User: A glutamine on one helix of my target, a RidA family protein, nestles among an antibody Fv's heavy-chain loops.

Target: MRFARLWILGSFVAGTLALAQNGAAARPDVQFKNSSDISSPAGYSHAVVVNSGKIVFLSGQVGLDKHGEMVGKDDFHAQVAQVFANLRSALSAAGATPSDLVKLNYYIVGLNHDKLVAIRDVRDQMINKEHPPASTLAGVQTLFREDALIEVEAVAVIP

Starting Fv: VH: EVQLVQSGAEVKKPGSSVKVSCKASGGTFNIGLYSWVRQAPGQGLEWMGGIFPIFGTINYAQKFQGRVTITADESTSTAYMELSSLRSEDTAVYYCARRAYFRSSGPSWGQGTLVTVSS VL: NFMLTQPHSVSESPGKTVTISCTRSSGNIDDEYVYWYQQRPGSAPTTVIYRFNKRPSGVPDRFSGSIDSSSNSASLTISGLKTEDEADYYCQSLDSSTGSYVFGGGTKLTVL

Modelled complex:
């Protein structure tokens, strides 16, 4: 299945060989796997296997704007949106897009159900829903700034 | 308050394409999620797809996959929806809707664009 | 993939209270935000409830939204009904498995 194709090549499995030639970068060999022996995942993959490609480690992002000011002080929903926007910008700096994500780690101050819904609402507009990244989400007492309510770090794989 | 203004009504022949525009004003364009929703005469609301420009994300409803193209132009603060291979059942009012993530406000809706496909 | 089911129509007298249900067929109603839209004949929809139970500026406080996890449903409640509330009402949520918005079938509210 295909989205926002930047494109090139590489789609079909059985009986078809896609030759990655002519300076077009081959798609990395990345497999998203789930086990039927544990509960069905919602919005994440149980495992992501990376067989090829360049690994991009993205530093954790908090809801700061480019001037270092917290967006949405005491407003969790606004901070979530800014965090994901900052992740998108960090991905772009590495030549990557959100569809290249393979792992997300979330650190949430005062985790509750309302905060889970807020994260899901923004995440589901960003991630590849056919191949969602592996994910960890945990509550924490505080982040490196007292006004930060959420931090997200990530890993991506690009050609 | 964000206002959405859509392009005018169109009459099209079967097999042709239509491109509807949605110009946003009064807010930051890229932080909006822009959805396209249509409503055939006497029918309910049907989501066609959407674009979230700050992430570069585009999602299409399965029913329209392959016929719909959604784009955005930040420089003009305008979202677009193009529907190809038109059929008479594509006669509908086409709405754009915008939801922003940075403000506590609900989605804004455009005025709608009537597209009539006459066979 | 899930559906949102609304009653086809409801009616009630001015001054009374009406509740419009929106039942989710699979998965949990409280996993994704629910929105409510009002559409008067010949007009574009307008938002009356966002993010489960929030009102946009300008929407009267007699409009309220709620969810009930036990019945897997969301509800729009309109108290103190006025003739101007006569409209079609749609609920909407996100199907996170597909990234698609899901609309309910709509409810025609008649104020008699």
């Amino acid at each position: 299945m295909r989205f926002a194709r930047l494109w090139i090549l590489g789609s079909f499995v059985a009986g078809t060989l896609a030759l990655a030639q002519n300076g077009a970068a081959a798609r990395p060999d990345v497999q998203f796997k789930n086990s039927s022996d544990i509960s069905s995942p919602a919005g994440y993959s149980h495992a992501v296997v990376v067989n090829s490609g360049k690994i991009v480690f993205l530093s954790g992002q908090v809801g700061l704007d480019k001037h270092g000011e917290m967006v949405g002080k005491d407003d969790f929903h606004a901070q979530v949106a800014q965090v994901f926007a900052n992740l998108r910008s960090a991905l772009s700096a590495a030549g990557a897009t959100p569809s290249d994500l393979v792992k997300l780690n979330y650190y949430i101050v005062g985790l509750n159900h309302d905060k889970l819904v807020a994260i899901r609402d923004v995440r589901d507009q960003m991630i590849n829903k056919e191949h969602p990244p592996a994910s960890t989400l945990a509550g924490v007492q505080t982040l490196f700034r007292e006004d930060a309510l959420i931090e997200v770090e990530a890993v991506a794989v690009i050609p | 308050e964000v206002q959405l203004v859509q392009s005018g009504a169109e009459v099209k022949k079967p097999g042709s394409s239509v491109k509807v525009s949605c110009k946003a004003s009064g807010g930051t364009f890229n932080i909006g999620l822009y959805s396209w929703v249509r409503q055939a005469p006497g029918q309910g609301l049907e989501w066609m797809g959407g674009i979230f420009p700050i992430f570069g994300t585009i999602n299409y409803a399965q029913k329209f996959q392959g016929r719909v193209t959604i784009t955005a132009d930040e420089s003009t603060s305008t979202a677009y929806m193009e529907l190809s291979s038109l059929r008479s059942e594509d006669t509908a009012v086409y709405y754009c809707a915008r939801r922003a993530y940075f403000r506590s406000s609900g989605p804004s809706w455009g005025q709608g664009t009537l597209v009539t496909v006459s066979s | 993939n899930f559906m949102l089911t609304q009653p086809h129509s409801v009616s009630e007298s001015p001054g009374k209270t009406v509740t419009i249900s929106c039942t989710r067929s699979s998965g949990n109603i409280d996993d994704e935000y629910v929105y409510w839209y009002q559409q008067r004949p010949g007009s574009a929809p307008t938002t009356v409830i966002y993010r489960f139970n929030k009102r946009p500026s300008g929407v009267p406080d007699r409009f309220s939204g709620s969810i009930d996890s036990s019945s897997n449903s969301a509800s729009l409640t309109i108290s103190g009904l006025k003739t101007e509330d006569e409209a079609d009402y749609y609920c909407q949520s996100l199907d996170s498995s597909t990234g698609s918005y899901v609309f309910g079938g709509g409810t025609k509210l008649t104020v008699l």

What holds them together?

Model: Nothing here is measured; all structures and binding effects are model predictions. Numbering runs sequentially along each chain. That glutamine, target Gln125, meets heavy Leu33, Phe52 and Thr57. Nearby, target Asp121 pairs with heavy Arg99 and touches heavy Tyr101 and light Tyr33.

User: Judge the first round, aspartate in place of heavy Asn59 and tyrosine in place of light Asp30: does binding drop?

Model: Yes, predicted binding drops sharply. Heavy Asn59 hydrogen-bonds to target Lys129, while light Asp30 rests against target His113 and bonds to it through backbone. The variant has no reliable pose, so the cause is unclear.

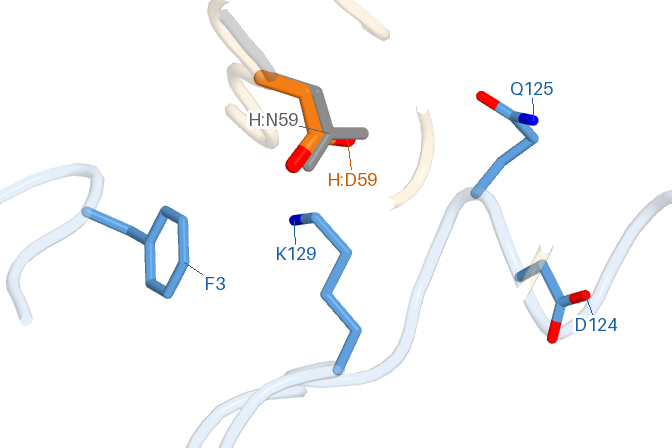
Aspartate in place of heavy Asn59, overlaid on the earlier pose near target Gln125 and Lys129, with the old side chain gray, the new orange and the target blue. Each close-up shows one of several predicted models, with close polar atoms joined by dashes; a bond that most other predictions lack is treated as absent in the text.

User: Claim: arginine in place of heavy Gly56, isoleucine in place of heavy Asn59 and phenylalanine in place of light Arg51 make a better binder. Agree?

Model: Disagree; it is predicted to bind far worse. Isoleucine and phenylalanine cannot reproduce the side-chain hydrogen bonds to target Lys129 and His77. That may matter, though the new pose is uncertain.

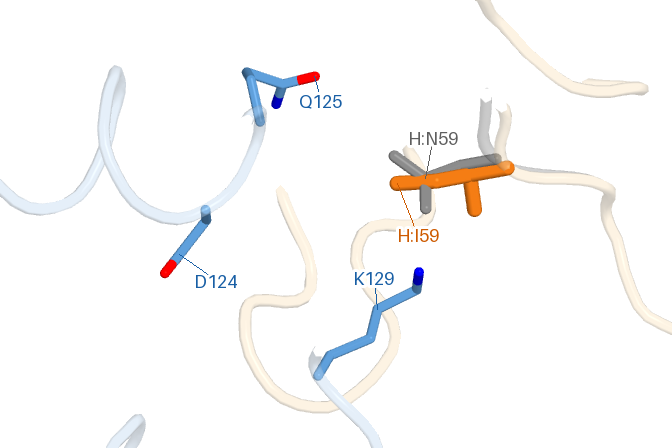
Isoleucine in place of heavy Asn59, overlaid on the earlier pose near target Asp124, Gln125 and Lys129.

User: Are histidine in place of heavy Leu33, methionine in place of heavy Tyr101 and glutamine in place of light Tyr101 likely to hurt?

Model: Yes, the model expects severe harm and cannot place the variant confidently. Heavy Leu33 touches target Gln125; light Tyr101 has no steady contact. Heavy Tyr101 covers target Ala81, Asp121 and Val122 and bonds to Asp121's backbone, so losing its ring and hydroxyl plausibly contributes.

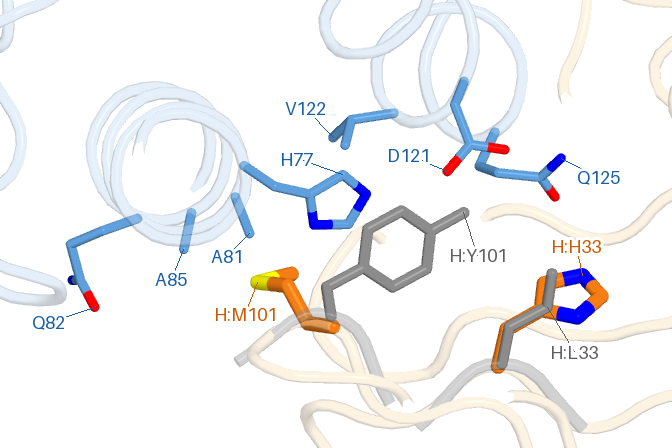
Methionine in place of heavy Tyr101 and histidine in place of heavy Leu33, overlaid on the earlier pose near target Ala81, Asp121 and Gln125.

User: Is binding worse or better with leucine in place of heavy Phe55?

Model: Worse, by prediction. The ring lies against target Phe84, Arg88, Val122 and Met126. Smaller leucine may fill this largely hydrophobic patch less well, but its placement is unresolved.

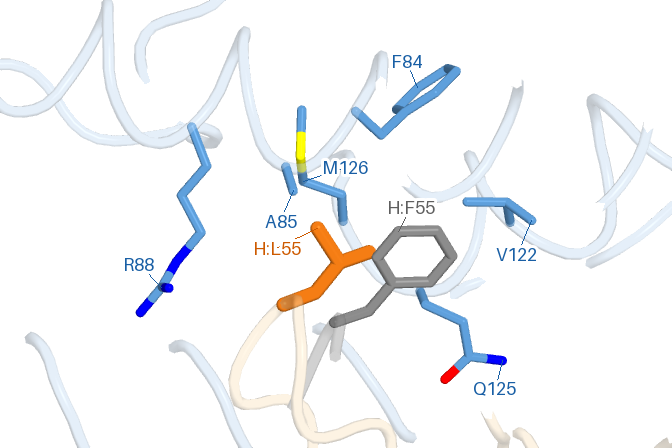
Leucine in place of heavy Phe55, near target Phe84, Arg88, Val122 and Met126.

User: Judge serine in place of heavy Phe55 with tyrosine in place of light Glu32: does binding drop?

Model: No, computed binding climbs greatly, making this the working design. The pose shifts, and serine gives up the ring's contacts. Tyrosine keeps glutamate's packing against target Arg120 while removing a negative charge beside target Asp124, which may relieve repulsion.

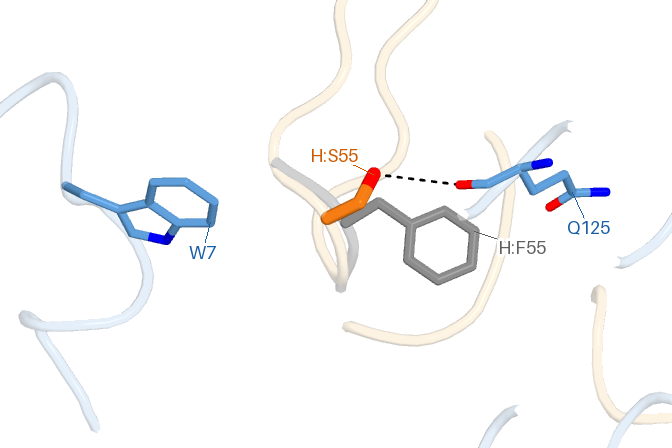
Serine in place of heavy Phe55, near target Trp7 and Gln125, with the old binder overlaid on the new pose.

User: Claim: methionine in place of heavy Ser55, with serine in place of both light Tyr33 and light Arg51, binds better. Agree?

Model: Disagree; the prediction is far worse, with no dependable pose. Light Tyr33 spans target His77, Val117, Ala118 and Asp121, and light Arg51 bonds to that histidine. Serines are probably too short for either job.

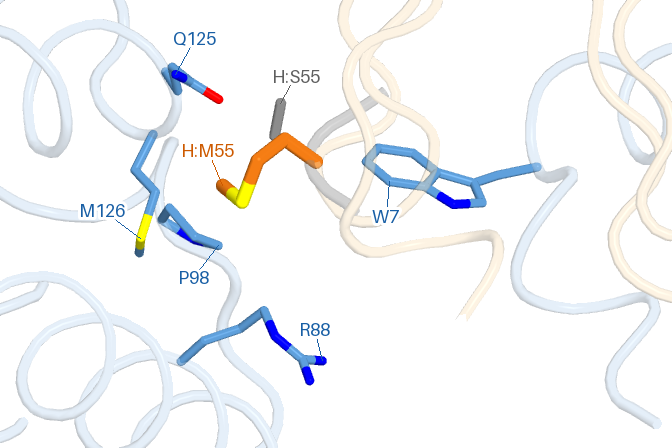
Methionine in place of heavy Ser55, overlaid on the earlier pose near target Arg88, Gln125 and Met126.

User: Is phenylalanine in place of heavy Ser55 likely to hurt?

Model: No, it is expected to help, and it carries forward. Unlike serine, the ring reaches target Phe84, Arg88, Val122, Gln125 and Met126. Heavy Tyr101 also gains a hydrogen bond to target Asp121. Only light Tyr32 now differs from the start, so it accounts for the net gain so far.

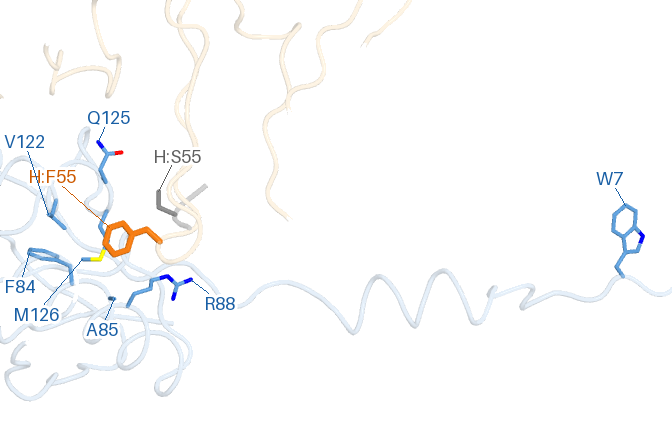
Phenylalanine in place of heavy Ser55, near target Phe84, Val122 and Met126.

User: Worse or better with aspartate in place of heavy Asn59, methionine in place of light Ser96 and arginine in place of light Ser97?

Model: Worse, as modelled. The original residues only graze target Lys129 and its neighbors. Aspartate forms a salt bridge with that lysine, but neither new light-chain residue holds a contact, and heavy Tyr101 loses its bond to target Asp121. An added charge pair guarantees no overall gain.

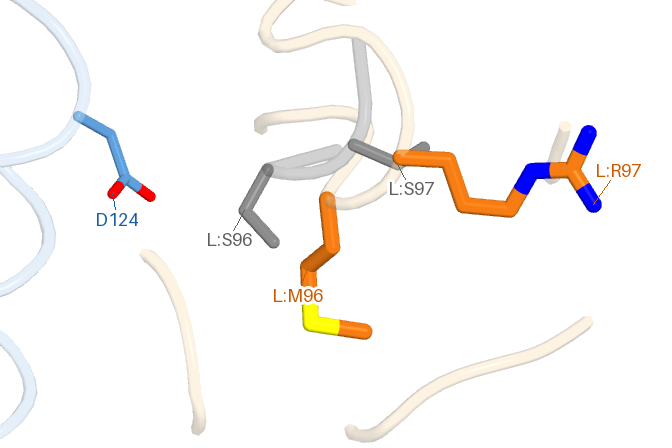
Methionine in place of light Ser96 and arginine in place of light Ser97, near target Asp124.

User: Judge glutamate in place of both heavy Gly56 and heavy Arg99: does binding drop?

Model: Yes, predicted binding drops steeply. Heavy Glu56 reaches target Arg88, which glycine does not, while heavy Phe55 loses that contact. Reversing heavy Arg99's charge removes its salt bridge to target Asp121, the likelier cause.

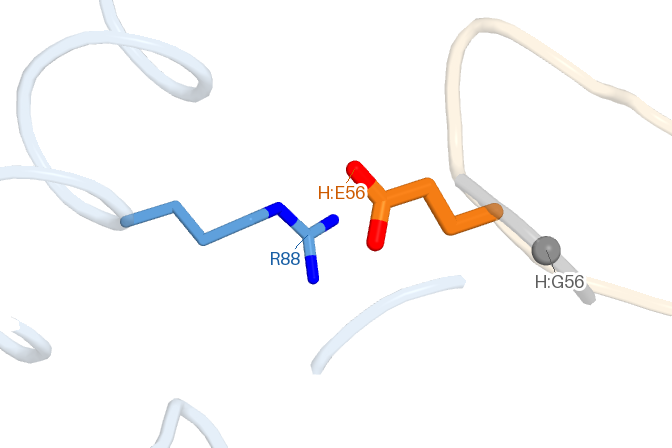
Glutamate in place of heavy Gly56, near target Arg88, with the old binder overlaid on the new pose.

User: Claim: arginine in place of heavy Ile31, with glutamate in place of both heavy Gly56 and light Tyr32, binds better. Agree?

Model: Agree, it binds better in the model and becomes the working design. Where isoleucine only brushes the target, heavy Arg31 hydrogen-bonds to target Gln82. Heavy Glu56 lies against target Trp7 and forms a salt bridge with target Arg88. The pose shifts, with heavy Tyr101 gaining contact with target Gln125 as heavy Leu33 loses it. Light Glu32 gives up packing against target Arg120 and again puts like charge near target Asp124. The heavy-chain gains may outweigh that, but no substitution is isolated.

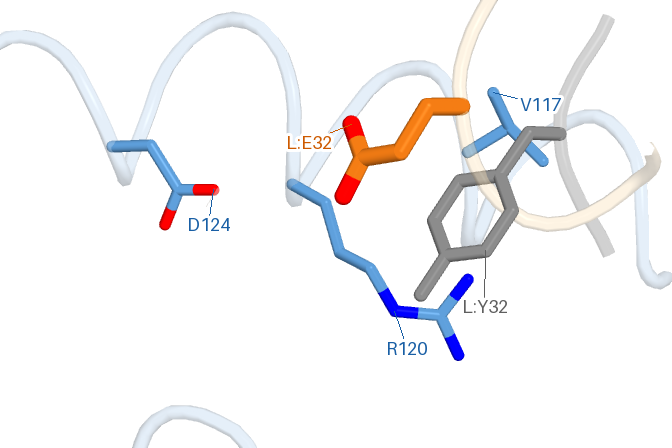
Glutamate in place of light Tyr32, near target Val117, Arg120 and Asp124.

User: Is tyrosine in place of heavy Phe52 likely to hurt?

Model: Yes, it is predicted to hurt. Either ring touches target Gln125, but hydrogen bonds vanish from heavy Tyr101 to target Asp121 and from heavy Ser104 to target Asp75. The added hydroxyl may disturb the fit indirectly.

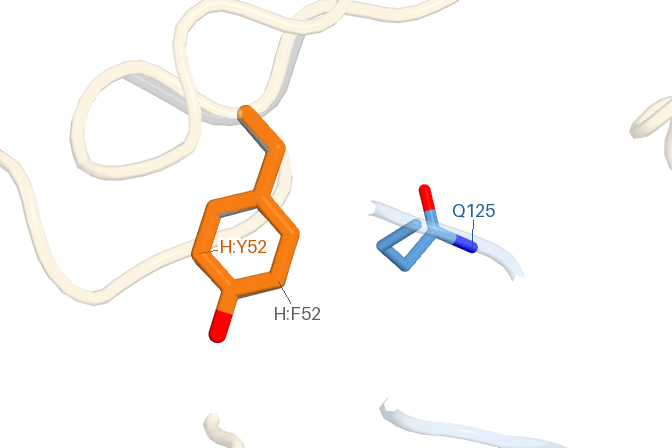
Tyrosine in place of heavy Phe52, near target Gln125.

User: Worse or better with leucine in place of heavy Phe55, aspartate in place of heavy Arg99 and asparagine in place of light Gly99?

Model: Computed binding is worse. In a shifted pose, leucine keeps the ring's partners and asparagine adds a bond to target Asp124's backbone. However, heavy Thr57 loses its bond to target Gln125's backbone, and the salt bridge to target Asp121 disappears, again a plausible cost.

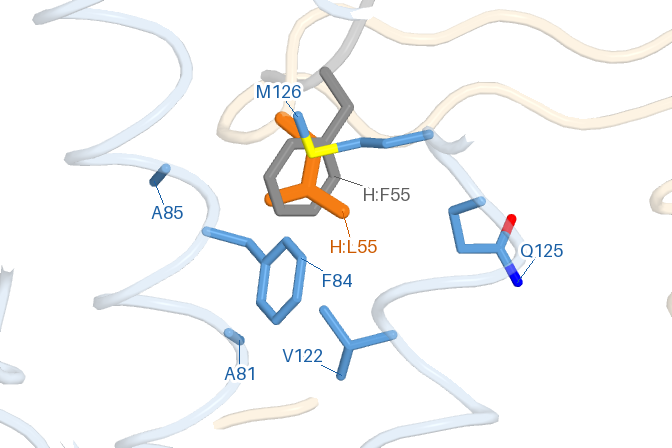
Leucine in place of heavy Phe55, near target Phe84, Ala85, Gln125 and Met126.

User: Judge a round with arginine in place of heavy Phe52, asparagine in place of heavy Thr57 and glutamine in place of heavy Phe102: does binding drop?

Model: Yes, the predicted drop is large. The pose moves; arginine and asparagine still touch target Gln125, but threonine's bond to its backbone is gone. Heavy Phe102 covers target Val71, Ala81, Gln82 and Ala85, whereas glutamine only touches Ala81 and bonds to Gln82. Lost nonpolar coverage may contribute.

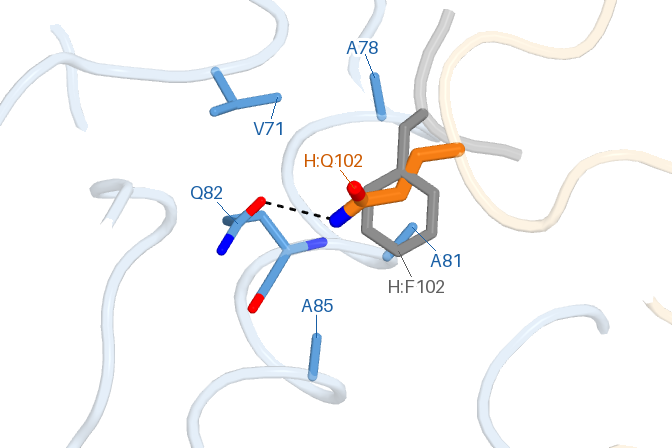
Glutamine in place of heavy Phe102, near target Val71, Ala81, Gln82 and Ala85.

User: Claim: arginine in place of heavy Ile58 makes a better binder. Agree?

Model: Disagree; modelled binding is about equal, so the working design stays. Neither residue steadily contacts the target, and heavy Ser104 loses its bond to target Asp75 without evident cost.

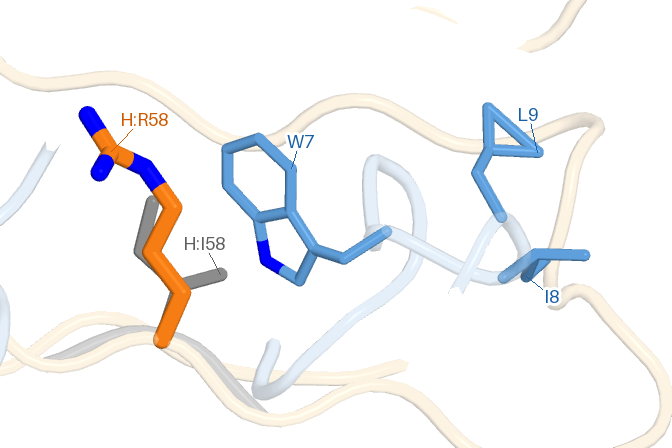
Arginine in place of heavy Ile58, with target Trp7, Ile8 and Leu9.

User: Which design ranks highest overall?

Model: The one with arginine in place of heavy Ile31 and glutamate in place of heavy Gly56, predicted to bind far better than the start: VH: EVQLVQSGAEVKKPGSSVKVSCKASGGTFNRGLYSWVRQAPGQGLEWMGGIFPIFETINYAQKFQGRVTITADESTSTAYMELSSLRSEDTAVYYCARRAYFRSSGPSWGQGTLVTVSS VL: NFMLTQPHSVSESPGKTVTISCTRSSGNIDDEYVYWYQQRPGSAPTTVIYRFNKRPSGVPDRFSGSIDSSSNSASLTISGLKTEDEADYYCQSLDSSTGSYVFGGGTKLTVL

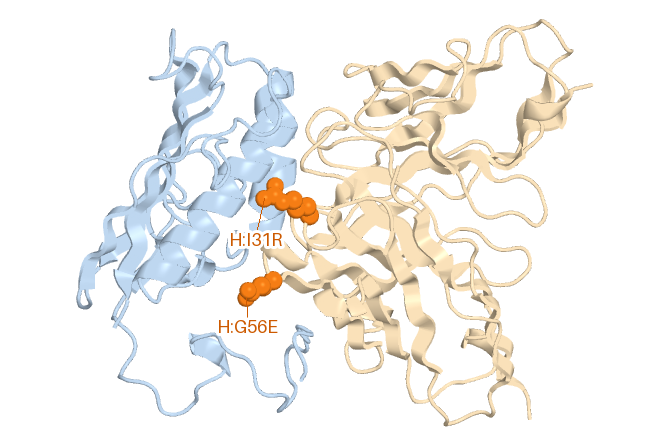
The whole final complex, target pale blue and binder pale orange, with side chains that differ from the start as orange spheres.

User: What does this target want from a binder?

Model: The predictions favor phenylalanine at heavy 55, against target Phe84 and Met126, and at heavy 52, against target Gln125. Single substitutions support both.

Combined substitutions suggest keeping positive heavy Arg99 opposite target Asp121, aromatic heavy Tyr101, heavy Phe102 and light Tyr33 across the helices, and hydrogen bonds from heavy Thr57 and light Arg51. Heavy Arg31 and Glu56 are favored together, facing target Gln82 and Arg88. Tyrosine at light 32 helps the starting design, although the best design has glutamate there.

The predictions discourage acids at heavy 99, smaller side chains at heavy 55, a hydroxyl on heavy Phe52, and trading broad aromatic contacts for smaller polar groups.